# Mutating a minibinder against chloroplast IF-1

The target is chloroplastic translation initiation factor IF-1.

Target sequence: MKKDSNLINAEGLVTESLSNGMFRVRLDNESEIIAYISGRIRQNCIRILPGDRVKVELSAYDLTRGRIVYRLRNKSANDEITF

Starting minibinder: SNEDEWRELMLETADLYDEIIMDLWARGKHKIAERYVQVRARFVDRQVAAARRIKRKGREASKEELDYLREAARTVRKVLEEGGEDEEFLRANQ

Co-folded model of the target and the binder:
Amino acid sequence: MKKDSNLINAEGLVTESLSNGMFRVRLDNESEIIAYISGRIRQNCIRILPGDRVKVELSAYDLTRGRIVYRLRNKSANDEITF
Amino acid sequence: SNEDEWRELMLETADLYDEIIMDLWARGKHKIAERYVQVRARFVDRQVAAARRIKRKGREASKEELDYLREAARTVRKVLEEGGEDEEFLRANQ
């Protein structure tokens, strides 16, 4: 069984930069997690800031922790009201 | 290419650290996992800087430089297999 089969993809909004590669992310299902950036994001010097939308990979064994794997394009909240 | 191999070897080691981190999270060992987040970040930053230095000199990575990355992956894989709670390893790599 591949280790990737134990990962859950989710999207959310970065709410806080914590320390050395760790971030608080509010997922679209309204849960909050702590995540760090993937090696590919770090290698490419992509900066993650509060307010960014991100795609994260969560462990199926601990849904409060994850890894940020993509920085998504920001959308104007005024133009797209979502709850 | 030699540059592609460098990148793939570095990311392989980073992915192995990710497996350690996720396993530790699953076992409730959050403080130890946070140390690995920092160890991993330091590793990636060092290897990115080293790759840039090699490129600035206009040369390819030497066999020894690539072998270091292969050994790093082997070492981290062994740490993952042993559960990731080796304080000696953590101290040596923080």
């Amino acid at each position: 069984m591949k280790k990737d089969s134990n990962l859950i993809n989710a999207e959310g909004l970065v709410t806080e930069s914590l320390s050395n590669g760790m971030f608080r992310v509010r997922l679209d299902n309204e849960s909050e997690i702590i995540a760090y950036i993937s090696g590919r994001i770090r290698q490419n010097c992509i900066r993650i800031l509060p307010g960014d939308r991100v795609k994260v990979e969560l462990s199926a064994y601990d849904l409060t922790r994850g890894r940020i794997v993509y920085r998504l394009r920001n959308k104007s909240a005024n133009d797209e009201i979502t709850f | 290419s030699n540059e592609d191999e460098w990148r793939e070897l570095m990311l392989e080691t980073a992915d192995l650290y990710d497996e350690i981190i996720m396993d530790l999270w699953a076992r409730g060992k959050h403080k130890i996992a946070e140390r690995y987040v920092q160890v991993r970040a330091r590793f990636v930053d060092r290897q990115v800087a080293a790759a840039r230095r090699i490129k600035r000199k206009g040369r390819e990575a030497s066999k020894e430089e690539l072998d270091y990355l292969r050994e790093a992956a082997r070492t981290v894989r062994k740490v993952l297999e042993e559960g990731g709670e080796d304080e000696e390893f953590l101290r040596a790599n923080q």

All structures and binding changes described here are computational predictions, not experimental observations.

## Design 1: M22->A, V37->I, D45->A

With M22->A, V37->I and D45->A, the binder ranks far lower than the starting design, which serves as the parent sequence until something outranks it.

In the parent, binder M22 touches target L7, V37 rests against target M22 and Y36, and D45 forms a salt bridge with target R42. The mutant has no reliable modelled pose. Alanine can supply neither methionine's reach nor aspartate's charge, and isoleucine may crowd the site, but their effects cannot be separated.

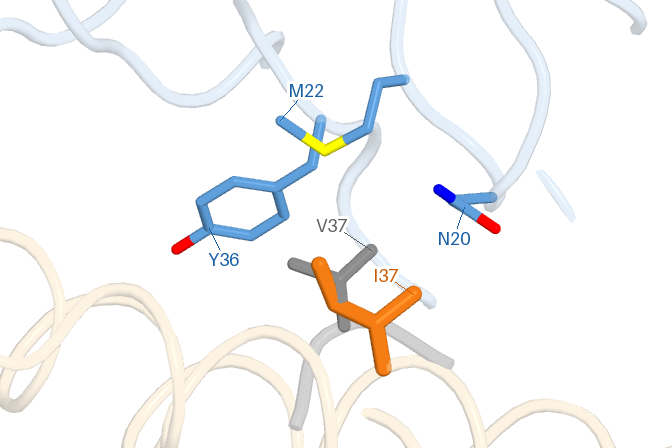
V37->I beside target N20, M22 and Y36, with the old side chain in gray, the new one in orange and target residues in blue. Each close-up shows one of several predicted models, with close polar atoms joined by dashes; the text counts only contacts that most of the models share.

## Design 2: L11->M, V37->A

Pairing L11->M with V37->A is predicted to weaken binding sharply.

L11, on the binder's first helix, lies against target G39 and R40, while V37 on the second helix meets target M22 and Y36. How the mutant would dock is uncertain. A more flexible methionine and a smaller alanine could loosen both patches of packing.

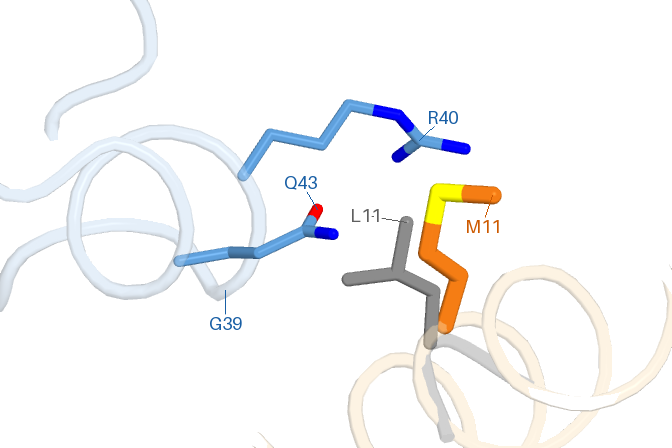
L11->M near target G39, R40 and Q43, with the variant laid onto the parent's pose.

## Design 3: M22->V, E34->A, R40->W

The combination of M22->V, E34->A and R40->W is expected to be a much weaker binder.

Binder R40 leans on target Y36 and hydrogen-bonds to the backbone of target I37, though it also lies near the positive charges of target R42 and R67. Tryptophan removes that charge but adds a rigid, bulky ring, and valine at 22 may fall short of target L7. E34 has no steady contact to lose. Without a dependable pose, these explanations remain guesses.

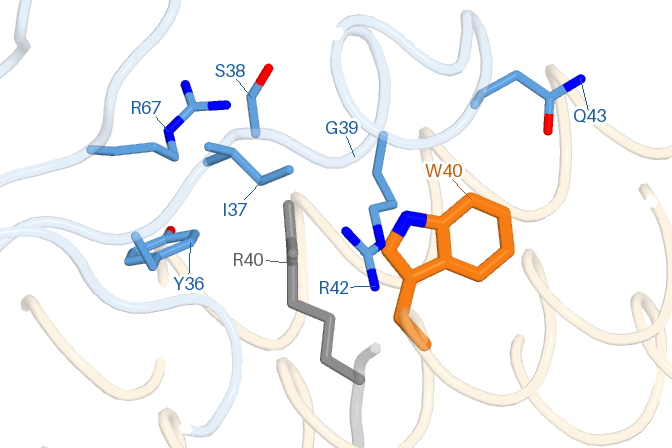
R40->W among target residues including Y36, I37, R42 and R67.

## Design 4: D15->T, E19->R, L80->R

After D15->T, E19->R and L80->R, predicted binding is far weaker.

The parent's D15 and E19 form salt bridges with target R67 and K3, respectively. These mutations neutralize one acid and reverse the other, a likely mismatch for positive partners. L80, in the third helix, has no regular target contact, so arginine there might instead disturb the binder's fold. No convincing complex emerges.

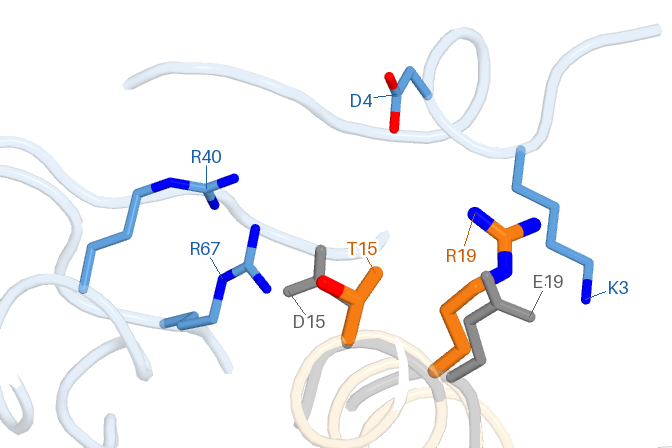
D15->T and E19->R near target K3, D4, R40 and R67, with the variant superimposed on the parent's pose.

## Design 5: D18->G, E19->D

A binder carrying D18->G and E19->D ranks much lower than the parent.

Binder D18 sits against target Y36 and R67, hydrogen-bonding to the tyrosine and forming a salt bridge with the arginine. Glycine can do neither, and it tends to destabilize helices. Aspartate at 19 keeps the charge that pairs with target K3 but shortens its reach. Losing D18 seems the larger chemical change, although the mutant's placement is too uncertain to confirm that.

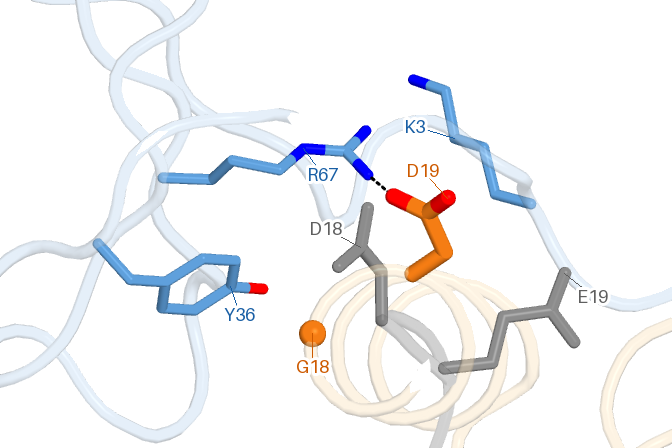
D18->G and E19->D alongside target K3, Y36 and R67.

## Design 6: L11->S, A41->K

With L11->S and A41->K, the minibinder is predicted to bind more weakly.

Serine offers little of the nonpolar surface that L11 presents to target G39 and R40. Binder A41 lies against target R42, so lysine there could bring two positive charges together. Either might contribute, and the model does not settle on a binding arrangement.

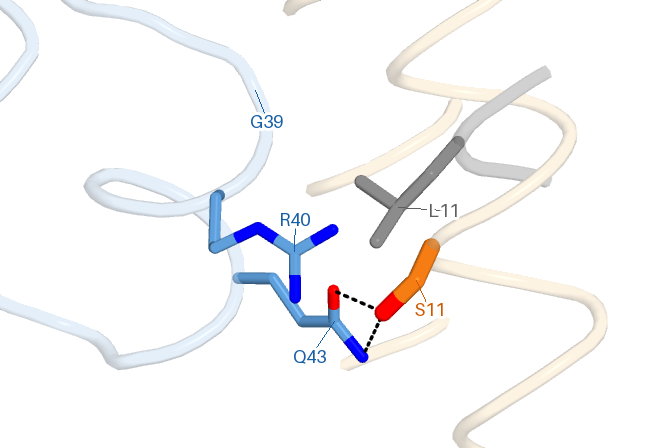
L11->S next to target G39, R40 and Q43.

## Design 7: I32->L, A73->V, K78->E

Introducing I32->L, A73->V and K78->E gives a design that ranks lower.

None of these binder positions, in the second and third helices, touches the target consistently in the parent, yet the mutant cannot be docked with confidence. Direct contacts do not explain this result.

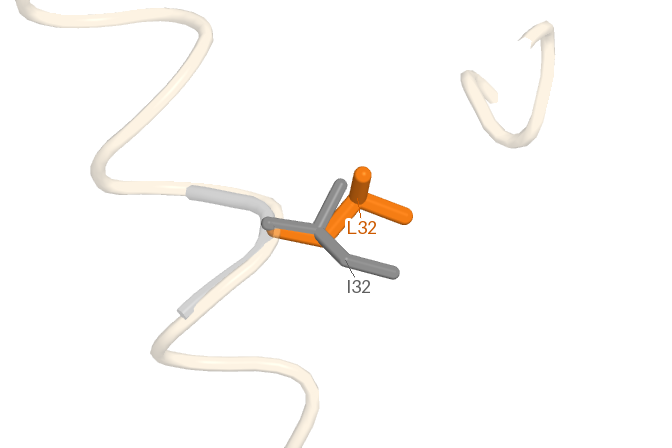
I32->L, with no target residue close enough to be drawn.

## Design 8: W6->F, D23->G, W25->F

Together, W6->F, D23->G and W25->F are predicted to strengthen binding, and this design becomes the parent sequence.

All three lie in the first helix, but only position 25 is in steady contact with the target. Tryptophan there touches target Y36, D62, R65 and G66, whereas phenylalanine keeps just Y36 and R65. Elsewhere, binder L11 trades target G39 for Q43, binder M22 picks up target L58, and E19 loses its salt bridge with target K3.

The smaller ring may let the helix settle more comfortably, though the mutations at 6 and 23 could also be responsible.

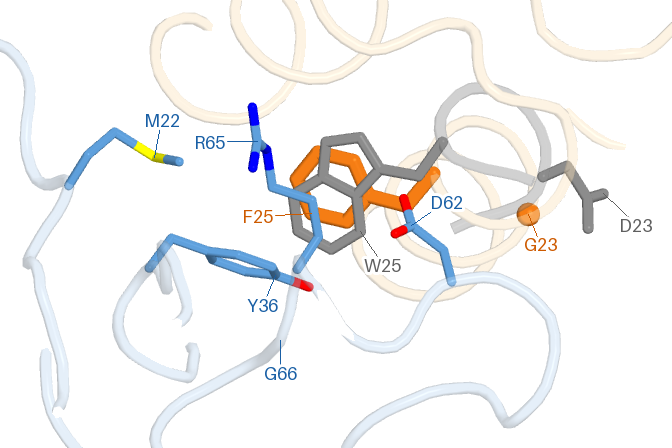
W25->F and D23->G near target M22, Y36, D62, R65 and G66.

## Design 9: K31->E, I54->R

Adding K31->E and I54->R to the new parent makes predicted binding weaker.

Neither second-helix position holds a contact with the target, before or after. The interface shifts nonetheless: binder D18 loses its hydrogen bond to target Y36 and gains one to the backbone of G39. Binder R40 moves from target S38 to G39, and binder M22 reaches target Y36. The exchanged hydrogen bond might matter, but the contacts do not show how these mutations cause it.

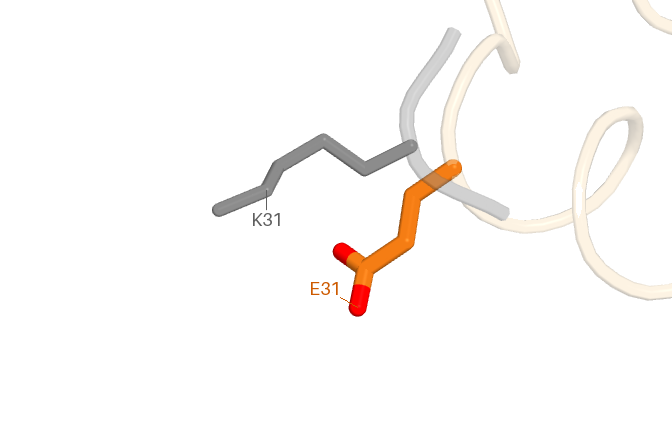
K31->E, with no target residue near enough to appear.

## Design 10: I21->L, F25->Y

The pair I21->L and F25->Y is expected to make a far weaker binder.

Both parent residues press against target Y36, and F25 also meets target R65. Leucine branches at a different point from isoleucine, and tyrosine adds a polar hydroxyl. Such modest changes leave the pose unresolved, suggesting that the fit around target Y36 is sensitive to shape.

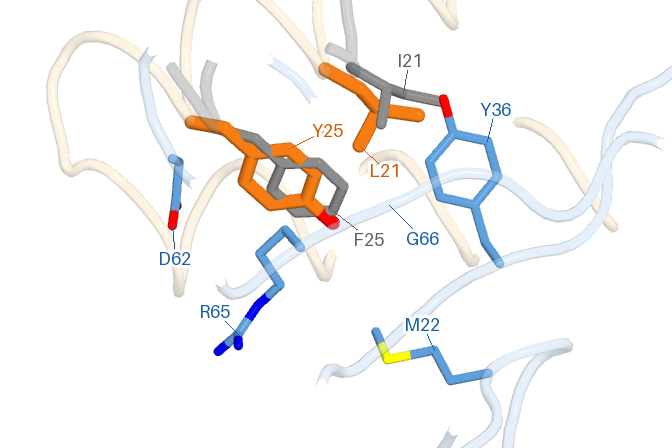
F25->Y and I21->L beside target M22, Y36, D62, R65 and G66.

## Design 11: A14->E, D18->I

Mutating A14->E and D18->I drops the design far down the ranking.

Binder A14 only grazes target G39, and there may be too little room for glutamate. Isoleucine at 18 retains some bulk but cannot hydrogen-bond to target Y36 or balance the charge of R67. The mutant lacks a trustworthy pose, so a new acid one helical turn away apparently does not compensate.

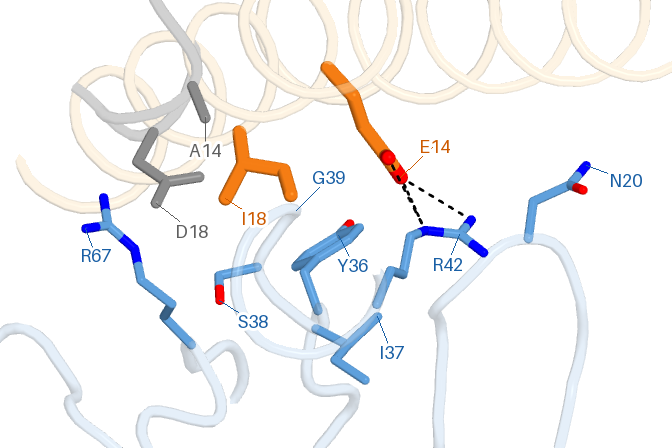
D18->I and A14->E near target residues including Y36, S38, G39 and R67.

## Design 12: D18->Y, V44->W, V48->N

With D18->Y, V44->W and V48->N, the design is predicted to bind much more weakly.

Tyrosine at 18 gives up the salt bridge with target R67. On the second helix, V44 fits against target R42 and Q43, and V48 against Q43. Tryptophan may overfill the first spot, while asparagine makes the second polar. No clear binding mode remains to tell these effects apart.

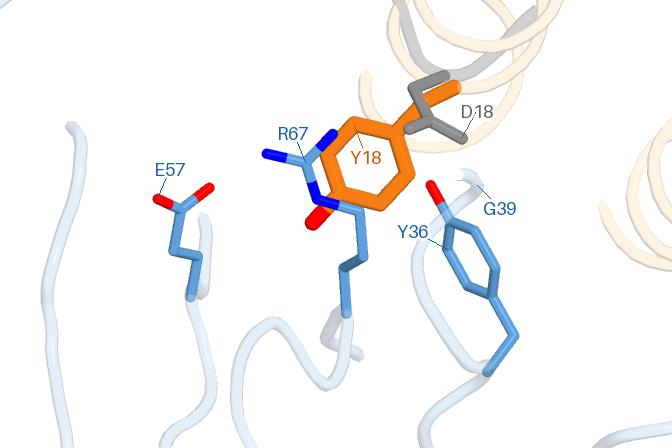
D18->Y near target Y36, G39, E57 and R67, with the variant placed on the parent's pose.

## Design 13: L11->F, F25->L

Predicted binding is far weaker with L11->F and F25->L.

In the parent, L11 contacts target R40 and Q43, and F25 contacts target Y36 and R65. The swap preserves the binder's composition, yet its position on the target becomes uncertain. A ring may be too bulky at 11, while leucine at 25 lacks a flat face to offer tyrosine and arginine.

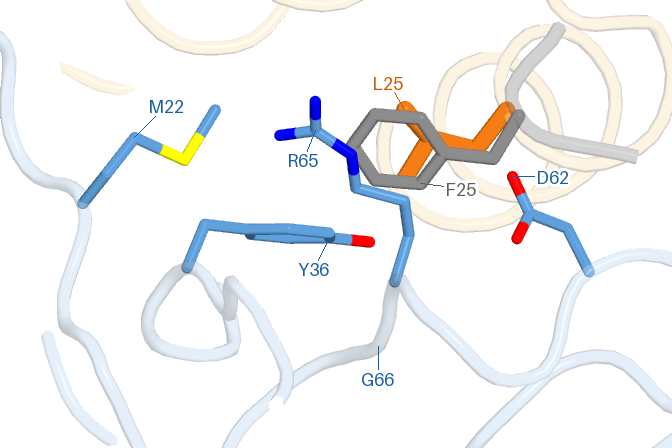
F25->L beside target M22, Y36, D62, R65 and G66.

## Design 14: R40->Q, I54->R

Combining R40->Q and I54->R is predicted to strengthen binding greatly, making this the new parent sequence.

Binder R40 lies against target Y36 and S38 and hydrogen-bonds to the backbone of I37. Glutamine only brushes the target stretch from Y36 to G39. Meanwhile, the first helix gains contacts: binder R7 makes a backbone hydrogen bond with target Q43, A14 settles onto target G39, and D18 meets target S38. Position 54 still has no steady contact.

A shorter, neutral residue at 40 plausibly eases crowding and repulsion near target R42 and R67. I54->R also appeared in the lower-ranked design 9, which points toward R40->Q as the useful change, but neither was tested alone.

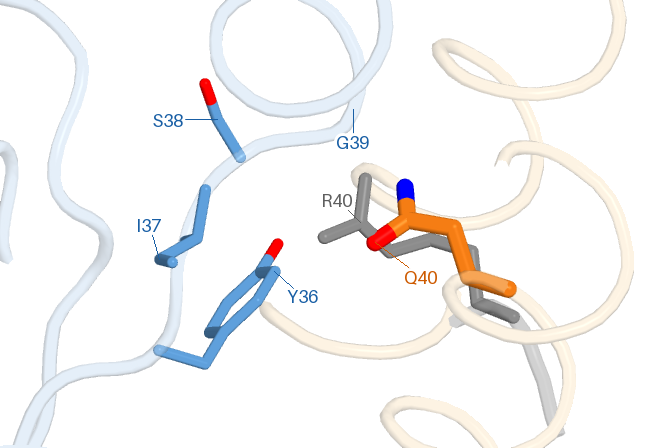
R40->Q next to target Y36, I37, S38 and G39.

## Design 15: F25->Y, Q40->P

The variant with F25->Y and Q40->P ranks lower than its parent.

Tyrosine keeps phenylalanine's contacts with target Y36 and R65, while proline makes no lasting contact. Binder R7 loses its hydrogen bond with target Q43, M10 leaves that same residue, and binder M22 leaves target G66. Proline may distort the second helix and shift the interface, though F25->Y, also present in design 10, could share the cost.

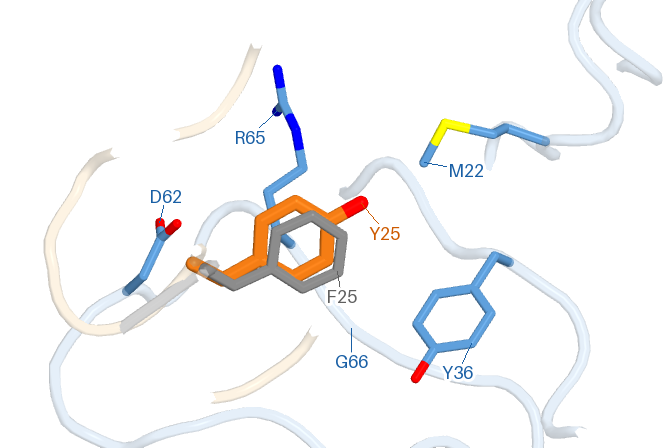
F25->Y alongside target M22, Y36, D62, R65 and G66.

## Design 16: A26->K, Q38->L

Making A26->K and Q38->L is predicted to weaken binding.

Lysine at 26 touches target Y61 just as alanine does, and leucine at 38 sits against target N20, which glutamine hardly reaches. The contacts offer no clear reason for the decline. Placing a nonpolar side chain against polar asparagine may simply bring little benefit.

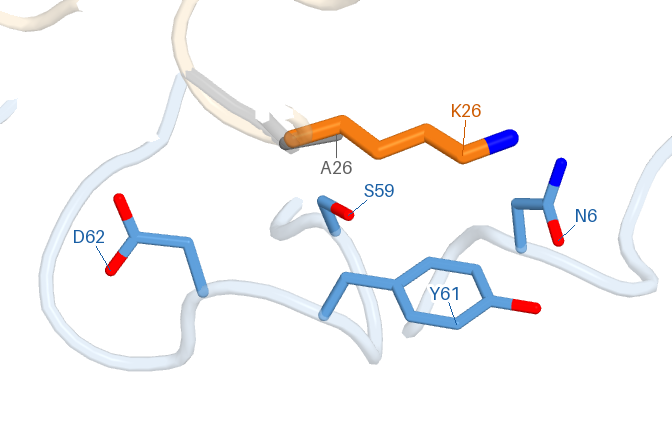
A26->K near target N6, S59, Y61 and D62.

## The resulting binder

Design 14 is the best overall, carrying W6->F, D23->G, W25->F, R40->Q and I54->R. It ranks far higher than the starting design, and its interface is predicted with confidence.

Final sequence: SNEDEFRELMLETADLYDEIIMGLFARGKHKIAERYVQVQARFVDRQVAAARRRKRKGREASKEELDYLREAARTVRKVLEEGGEDEEFLRANQ

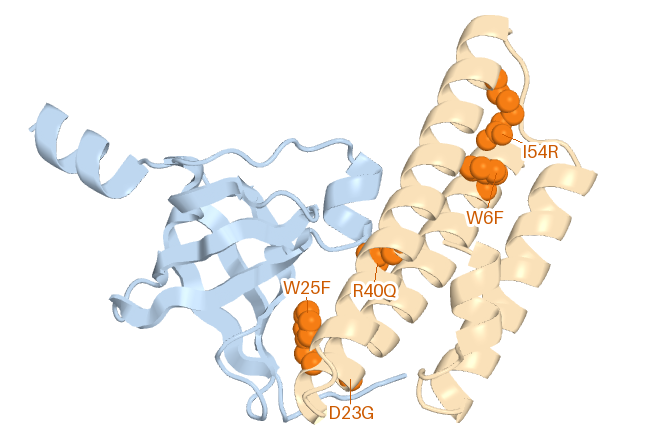
The final complex, with the target in pale blue, the binder in pale orange and side chains that differ from the start as orange spheres.

## What this target wants

The predictions favor two helices that surround target Y36 with binder I21, F25 and V37. Beside them, D18 hydrogen-bonds to target Y36 and the backbone of G39 and pairs with R67. Every design replacing that aspartate ranks far lower, although each also carries other mutations.

Around target G39 to Q43, the favored binder uses small or aliphatic side chains at L11, A14, A41, V44 and V48, supported by M10, the backbone hydrogen bond at R7 and a salt bridge from D45 to target R42. Elsewhere, binder M22 reaches target L58, G66 and R67, and A26 touches target Y61. Binder H30 hydrogen-bonds to target D62 and R65, and E34 to target N20.

At binder position 40, the predictions lean toward neutral, polar glutamine over arginine, tryptophan or proline, and at 25 toward phenylalanine. They argue against added positive charge facing the target's arginines, bulky rings at 11 or 44, and shortened side chains at 22 or 37. Because the mutations came in groups, these preferences are inferences about each position.